# Substitutions in a nanobody designed against a Corynebacterium ATPase

The target is an AAA+ superfamily ATPase from Corynebacterium, possibly a single domain of it.

Target sequence: MFHLRTQNGDHEVDLVVEGQRGALVGIEVKLSGAIDDRDVRHLHWFKGQMKGKVTDLAVLSSGRHAYRRSDGIAVIPLALLGL

Starting nanobody, numbered sequentially along the chain: QVQLQESGGGLVQAGGSLRLSCAASGRTFSILKTGWFRQAPGKEREFVAAILRPRGITNYADSVKGRFTISRDNAKNTVYLQMNSLKPEDTAVYYCAALELLPDLGFLDYWGQGTQVTVSS

Predicted complex (target, then binder):
């Protein structure tokens, strides 16, 4: 798991988790309860850059409900993480 | 596997300070969140503080806000709890805990063995 940021700062992904066979999961953290398209723009950029290596994208939020967005990005409440 | 080792506990006078360390080893790159819990004799374990690895977002129990500070040293895979203005009611075993995020978006918890903090009046 690592932080990804382009050299000029135009794009940033908070976490990248690597699974088996080089599969990648991109994750953003947002401290809002509502997730809009601007909140996930860097995840879409990340998927485009990795050309088929990305198997999932997620946002960790301060909302109360876990769901999948219409674009397939998972939204996961921080409160469901345990600790 | 992730292993957590606490250190820095001990005996201290009220008003004093201690710094706890939680060193992580093993597959630590998967750790999303690290925190501290404490358990006093005869009481339930309670949340103290946590730090989320991305962006260093912190959260504190109300009883320790302004007195305790959690921080992370990425180079050492170590999380610290700086405890200032200690009170006798802070006396407890302090546990480090870590939350691993898995590639399938599942989670695993890891716990240290605990370190005793005793605050004398």

All structures and changes in binding described here are computational predictions that no measurement has confirmed.

1. Changing Leu32 to Phe in the binder's CDR1 makes the design rank worse. The leucine rests against Leu60 and Leu81 of the target, whereas the variant cannot be placed with confidence. Phenylalanine is also hydrophobic, but its broad, flat ring may fit poorly between these aliphatic side chains.

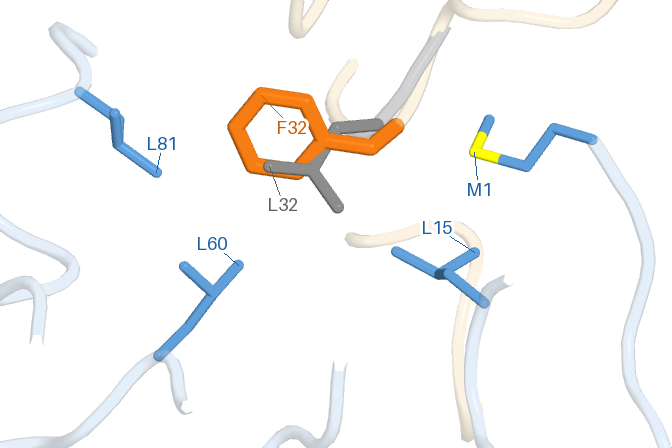
Leu32 to Phe near target Leu60 and Leu81, with the old side chain gray, the new one orange and target residues blue. Throughout, dashed lines are the polar contacts of just the one model drawn; only those that persist from model to model count as bonds in the text.

2. Leu32 to Asn is expected to hurt. Again no reliable pose emerges. Asparagine is close to leucine in size but would put a polar amide against the target's Leu60 and Leu81. Together, the two substitutions suggest that this site depends on both shape and hydrophobicity, and Leu32 stays.

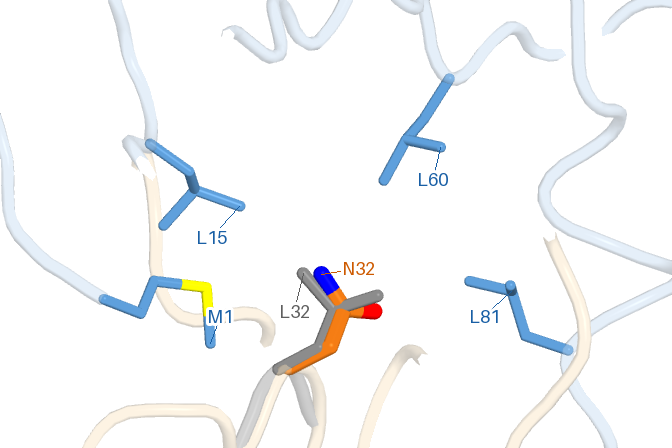
Leu32 to Asn, laid onto the earlier pose, near target Leu60 and Leu81.

3. With Arg53 to Trp in CDR2, predicted affinity is essentially unchanged. Arginine only grazes target Met1. The indole lies more fully against it, but the binder's neighboring Pro54 loses contact with target Leu15. The gain and loss may cancel, and Arg53 is retained.

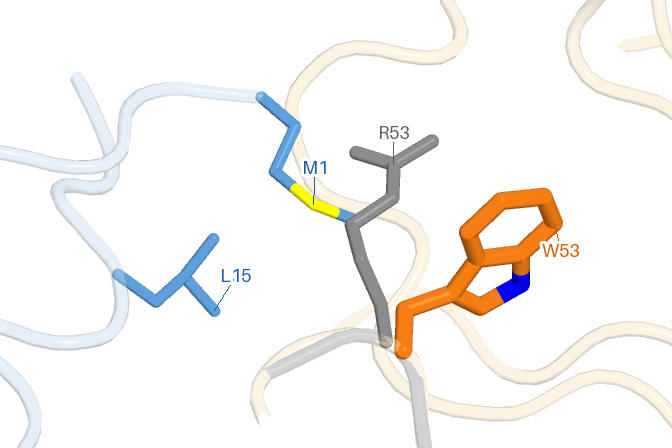
Arg53 to Trp beside target Met1 and Leu15.

4. Leu101 to Ile in CDR3 outperforms the starting design in silico. Both isomers contact Ile27 on a target strand, so the contacts alone do not explain the difference. Isoleucine branches closer to the backbone, which may improve the fit or steady the loop. This variant becomes the best design so far.

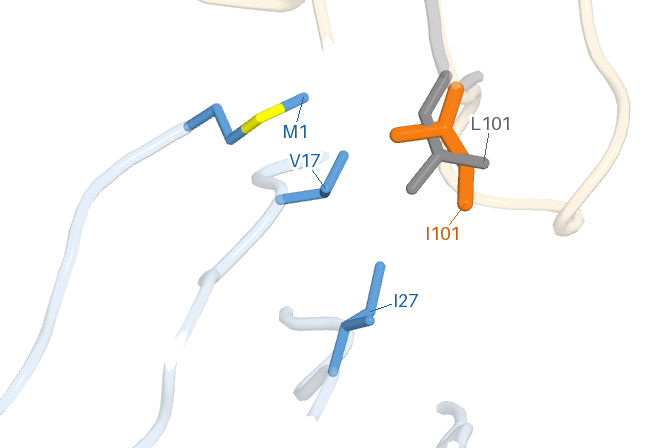
Leu101 to Ile with target Met1, Val17 and Ile27.

5. The modelled interaction gets weaker when Ser30 in CDR1 changes to Ile. Serine brushes target Met1, while isoleucine sits against both Met1 and Val17. However, the binder's Leu52 loses contact with target Val29, so the added bulk may shift the nanobody at a cost elsewhere. Ser30 stays.

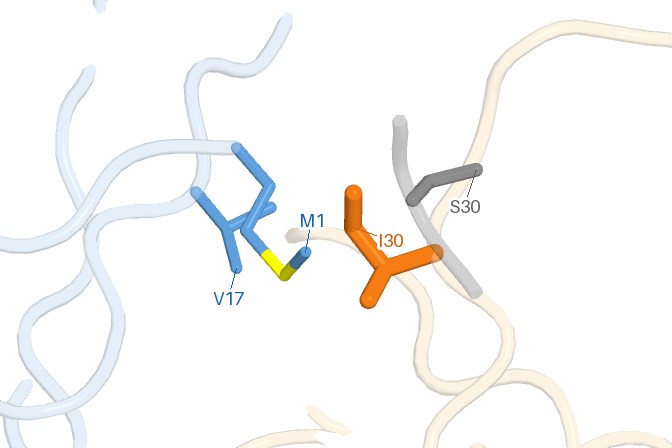
Ser30 to Ile beside target Met1 and Val17.

6. A variant combining Ser30 to Gly, Leu32 to Gly, Gly35 to Thr and Arg55 to Lys ranks far worse. Its pose is uncertain. Glycine removes the side chain that met target Leu60, and threonine adds bulk near target Leu83. Arg55 had formed a salt bridge with target Asp14 and a hydrogen bond to the backbone of target Val29, a dual role that lysine may struggle to fill. No single substitution can be blamed, and none is kept.

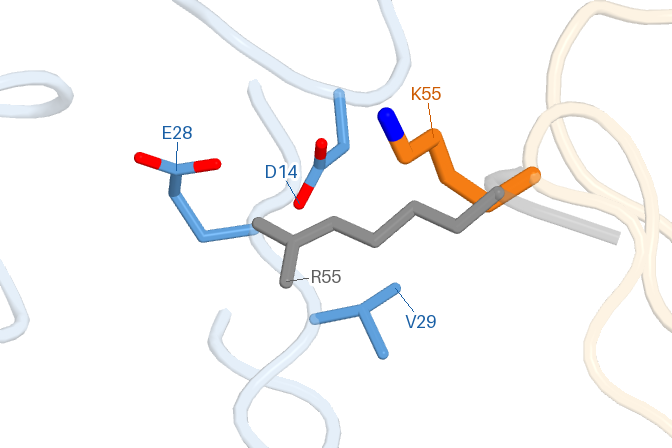
Arg55 to Lys, laid onto the earlier pose, near target Asp14, Glu28 and Val29.

7. Pro54 to Ser, Ala97 to Glu, Ile101 to Met and Leu105 to Phe together make predicted affinity fall sharply. The original residues meet nonpolar parts of the target: Pro54 at Leu15 and Val29, Ala97 lightly at Leu83, Ile101 at Ile27, and Leu105 at Ala58 and Ile76. The variant has no dependable pose. Adding polarity at two of these sites while reshaping the others plausibly spoils the fit, and the set is dropped.

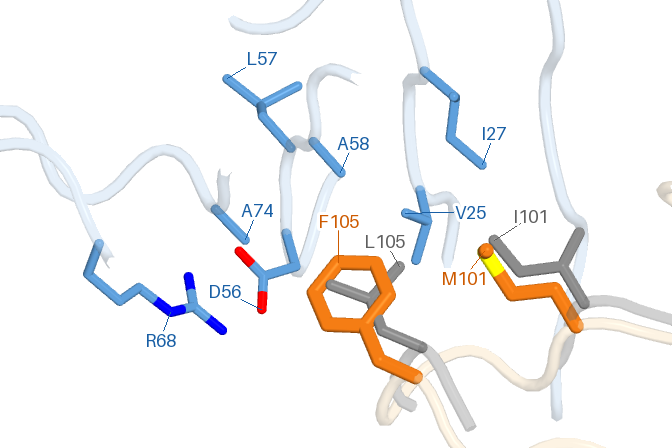
Leu105 to Phe and Ile101 to Met near target Val25, Ile27 and Ala58.

8. With Phe29 to Ser, Leu102 to Tyr, Asp104 to Gly and Gly106 to Ser, the modelled interaction gets much stronger. Asp104 had no stable target contact, whereas Gly104 makes a backbone hydrogen bond to target Asp56. Glycine may help by freeing the loop and removing a negative charge near that aspartate. The binder's positions 29 and 102 touch the target only lightly before and after, and 106 has no lasting contact. Elsewhere, Leu52 gains target Leu60, Ala97 settles against target Leu83, Pro103 trades target Val17 for Ala23, and Leu105 leaves target Ala58 and Ile76. The credit cannot be divided, and all four substitutions enter the best design so far.

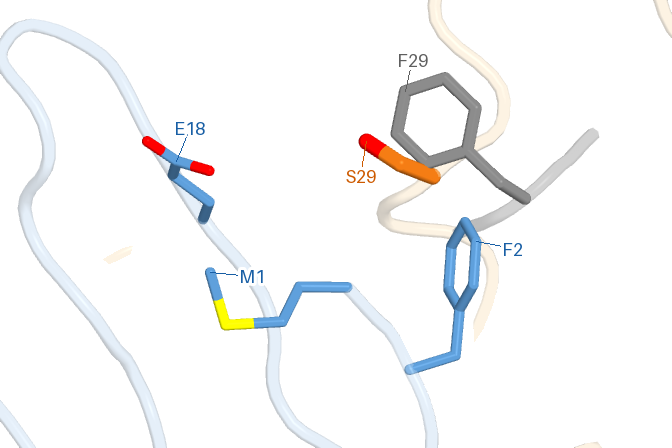
Phe29 to Ser near target Met1, Phe2 and Glu18.

9. Pro54 to Phe in CDR2 is expected to hurt badly. Proline nestles against Asp14, Leu15 and Val29 of the target, but the variant yields no trustworthy pose. The site probably favors a compact residue, and proline may also hold the loop in shape, so it stays.

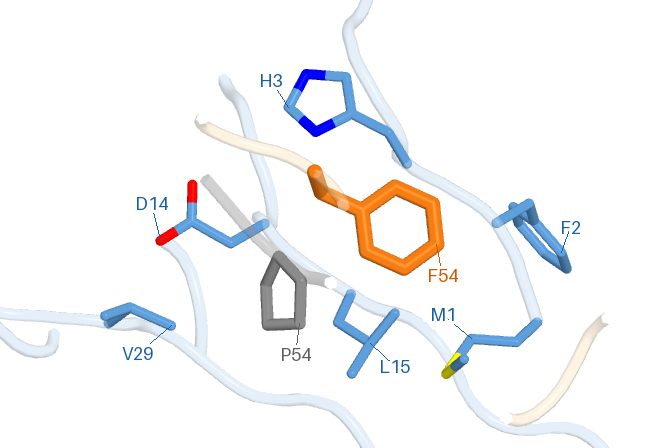
Pro54 to Phe near target Asp14, Leu15 and Val29.

10. Lys33 to Tyr in CDR1 underperforms by a wide margin in silico. Lysine lies along Leu83, the last residue of the target sequence, and hydrogen bonds to the backbone of target Gly82 and Leu83. With tyrosine the pose becomes uncertain. A rigid, neutral ring probably cannot replace a flexible chain tipped with a charged donor, and Lys33 remains.

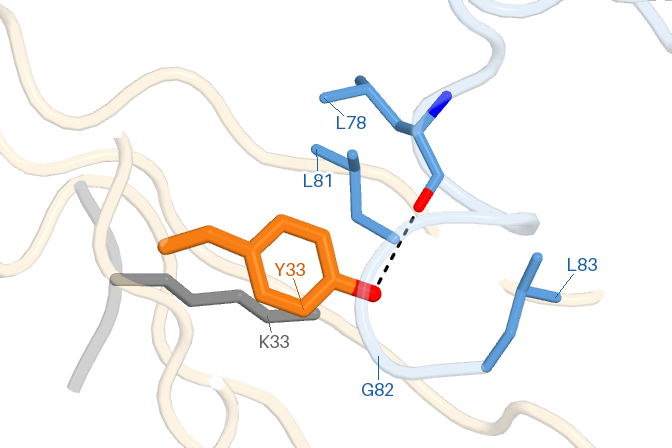
Lys33 to Tyr near target Leu81, Gly82 and Leu83.

11. Predicted affinity falls steeply on reverting Ile101 to Leu. Leucine keeps the contact with target Ile27 and adds target Val17, but the binder's Gly104 loses its hydrogen bond to target Asp56. This suggests that branching at position 101 influences how CDR3 sits. Isoleucine is retained.

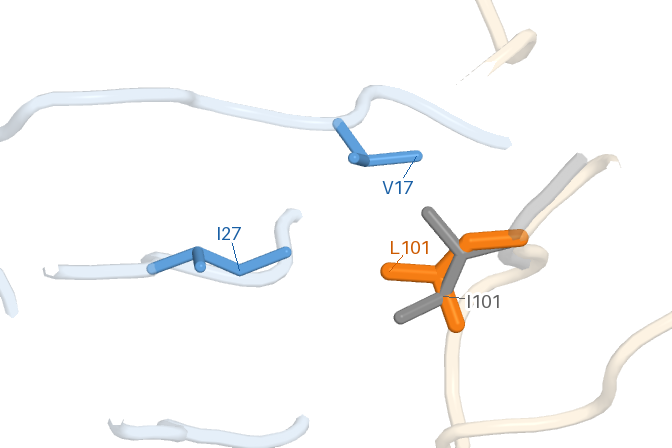
Ile101 to Leu with target Val17 and Ile27.

12. Glu100 to Leu in CDR3 ranks better. Neither residue makes a persistent target contact, so any explanation is indirect. Removing a negative charge, or improving packing within the loop, could be responsible. The substitution joins the best design so far.

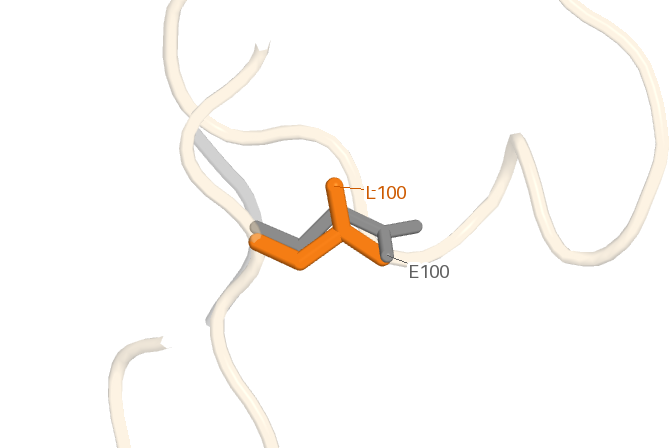
Glu100 to Leu, with no target residue close enough to be drawn.

13. Gly35 to Ile in CDR1 makes the modelled interaction much weaker. Glycine scarcely reaches target Leu83, while isoleucine presses against it and the binder's Ala97 loses that contact. Lys33 and Leu99 of the binder both switch from target Gly82 to Leu81, and Arg55 gains a salt bridge with target Asp14. The new side chain probably takes up room that the target's tail needs, so Gly35 stays.

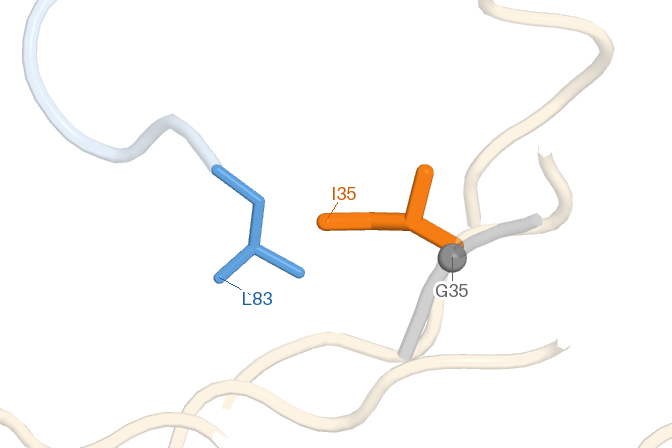
Gly35 to Ile beside target Leu83.

14. Ile101 to Leu, now alongside Leu100, ranks far worse. Both isomers contact target Ile27, and Arg55 gains a salt bridge with target Asp14. The Gly104 hydrogen bond is not lost this time, so its loss cannot be the general reason for leucine's poor showing. The contacts leave the preference unexplained, and Ile101 stays.

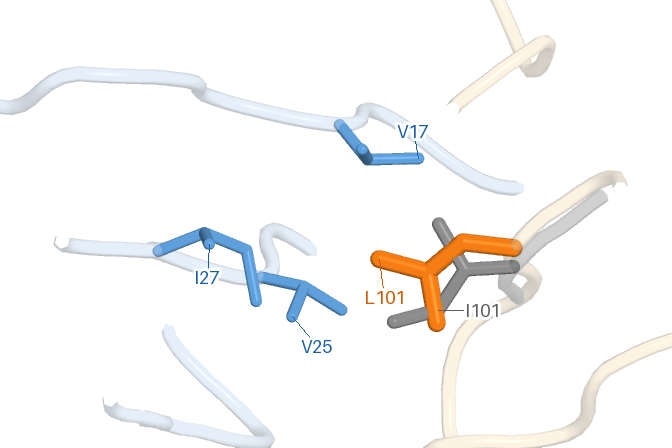
Ile101 to Leu with target Val17, Val25 and Ile27.

15. Arg27 to Glu, Ser30 to Phe, Ala97 to Asp and Pro103 to Gln are together expected to hurt severely. Glu27 gives up arginine's light contact with target Glu18 through Gln20, while Phe30 spreads over target Val17 through Gly19. Gln103 exchanges proline's fit against target Gly19, Ala23 and Val25 for a hydrogen bond to the backbone of target Gln20. Asp97 no longer meets target Leu83, which leaves the binder's Phe37 and contacts its Leu52 and Asn59 instead. The binder also loses the Leu32 contact with target Leu81, and its Lys33 bond moves from Gly82 to Leu81. A charge beside the nonpolar tail is one possible cause, though no substitution is isolated. None is kept.

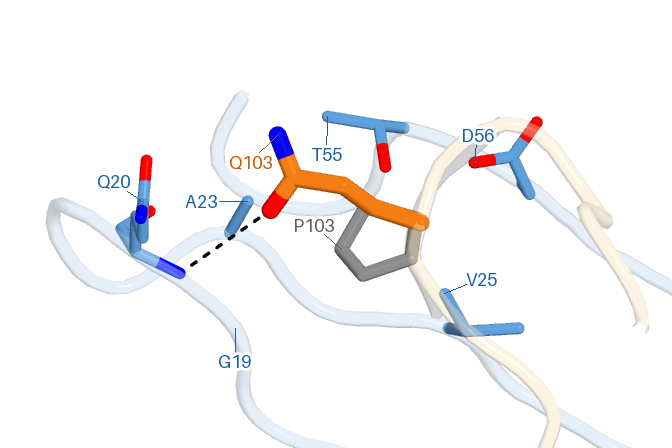
Pro103 to Gln near target Gly19, Gln20, Ala23 and Val25.

16. The combination of Lys33 to Arg, Leu100 to Met, Ile101 to Leu and Tyr102 to Leu greatly underperforms in silico. Arginine keeps the positive charge but loses lysine's hydrogen bonds, merely skimming target Leu78 and Leu81 through Leu83. Leu101 still meets target Ile27, while Met100 and Leu102 have no stable contacts. Leu101 is already unfavorable alone, so the cost of the other substitutions is unknown. The set is discarded.

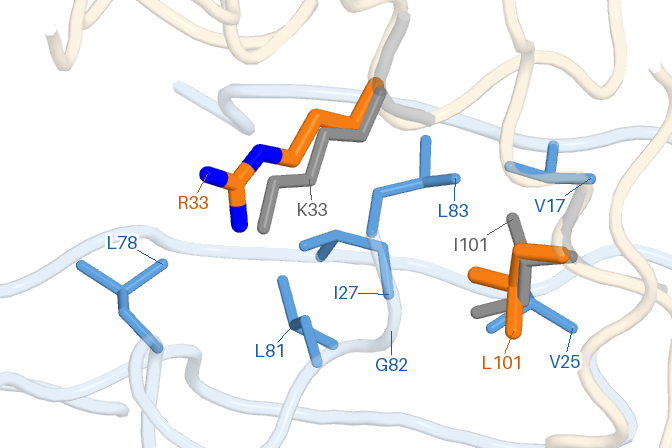
Lys33 to Arg and Ile101 to Leu, with target Ile27, Gly82 and Leu83.

The best design overall is variant 12, which ranks far better than the start and has a confidently predicted interface. It carries Phe29 to Ser, Glu100 to Leu, Leu101 to Ile, Leu102 to Tyr, Asp104 to Gly and Gly106 to Ser.

Final sequence: QVQLQESGGGLVQAGGSLRLSCAASGRTSSILKTGWFRQAPGKEREFVAAILRPRGITNYADSVKGRFTISRDNAKNTVYLQMNSLKPEDTAVYYCAALLIYPGLSFLDYWGQGTQVTVSS

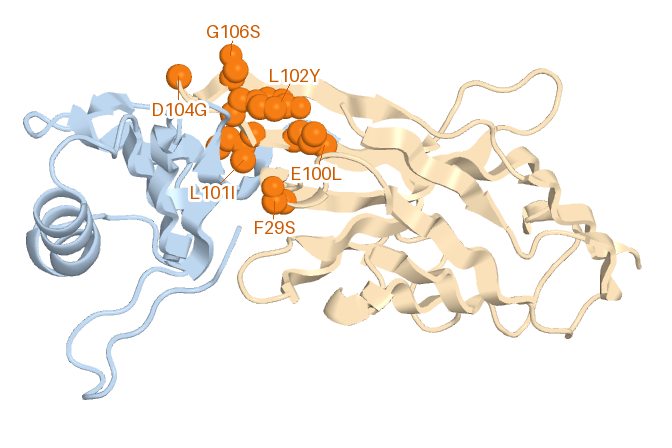
The final complex, with the target pale blue, the binder pale orange and side chains that differ from the start shown as orange spheres.

For this target, the predictions favor closely fitted nonpolar side chains supported by a few hydrogen bonds involving backbone. At the target's tail, Lys33 bonds to Gly82 and Leu83. The binder's Phe37, Ala97 and Leu99 surround Leu83, and Gly35 leaves it room. Leu32 meets target Leu60 and Leu81, helped by Leu52 at the former and Phe107 at the latter.

Along the target's strands, the favored binder residues are a compact Pro54 against Leu15 and Val29, Arg55 reaching Asp14 and the Val29 backbone, and isoleucine rather than leucine at 101 against Ile27. Pro103 covers target Gly19, Ala23 and Val25, and Gly104 bonds to target Asp56, although neither was tested alone. Leucine is preferred to glutamate at binder position 100, despite having no steady target contact.

The predictions argue against added bulk at binder positions 30, 35 and 54, an aromatic or polar residue at 32, and tyrosine at 33. More tentatively, they disfavor an acidic residue at 97. An extra contact is not enough for a predicted gain, especially when it disturbs those already in place.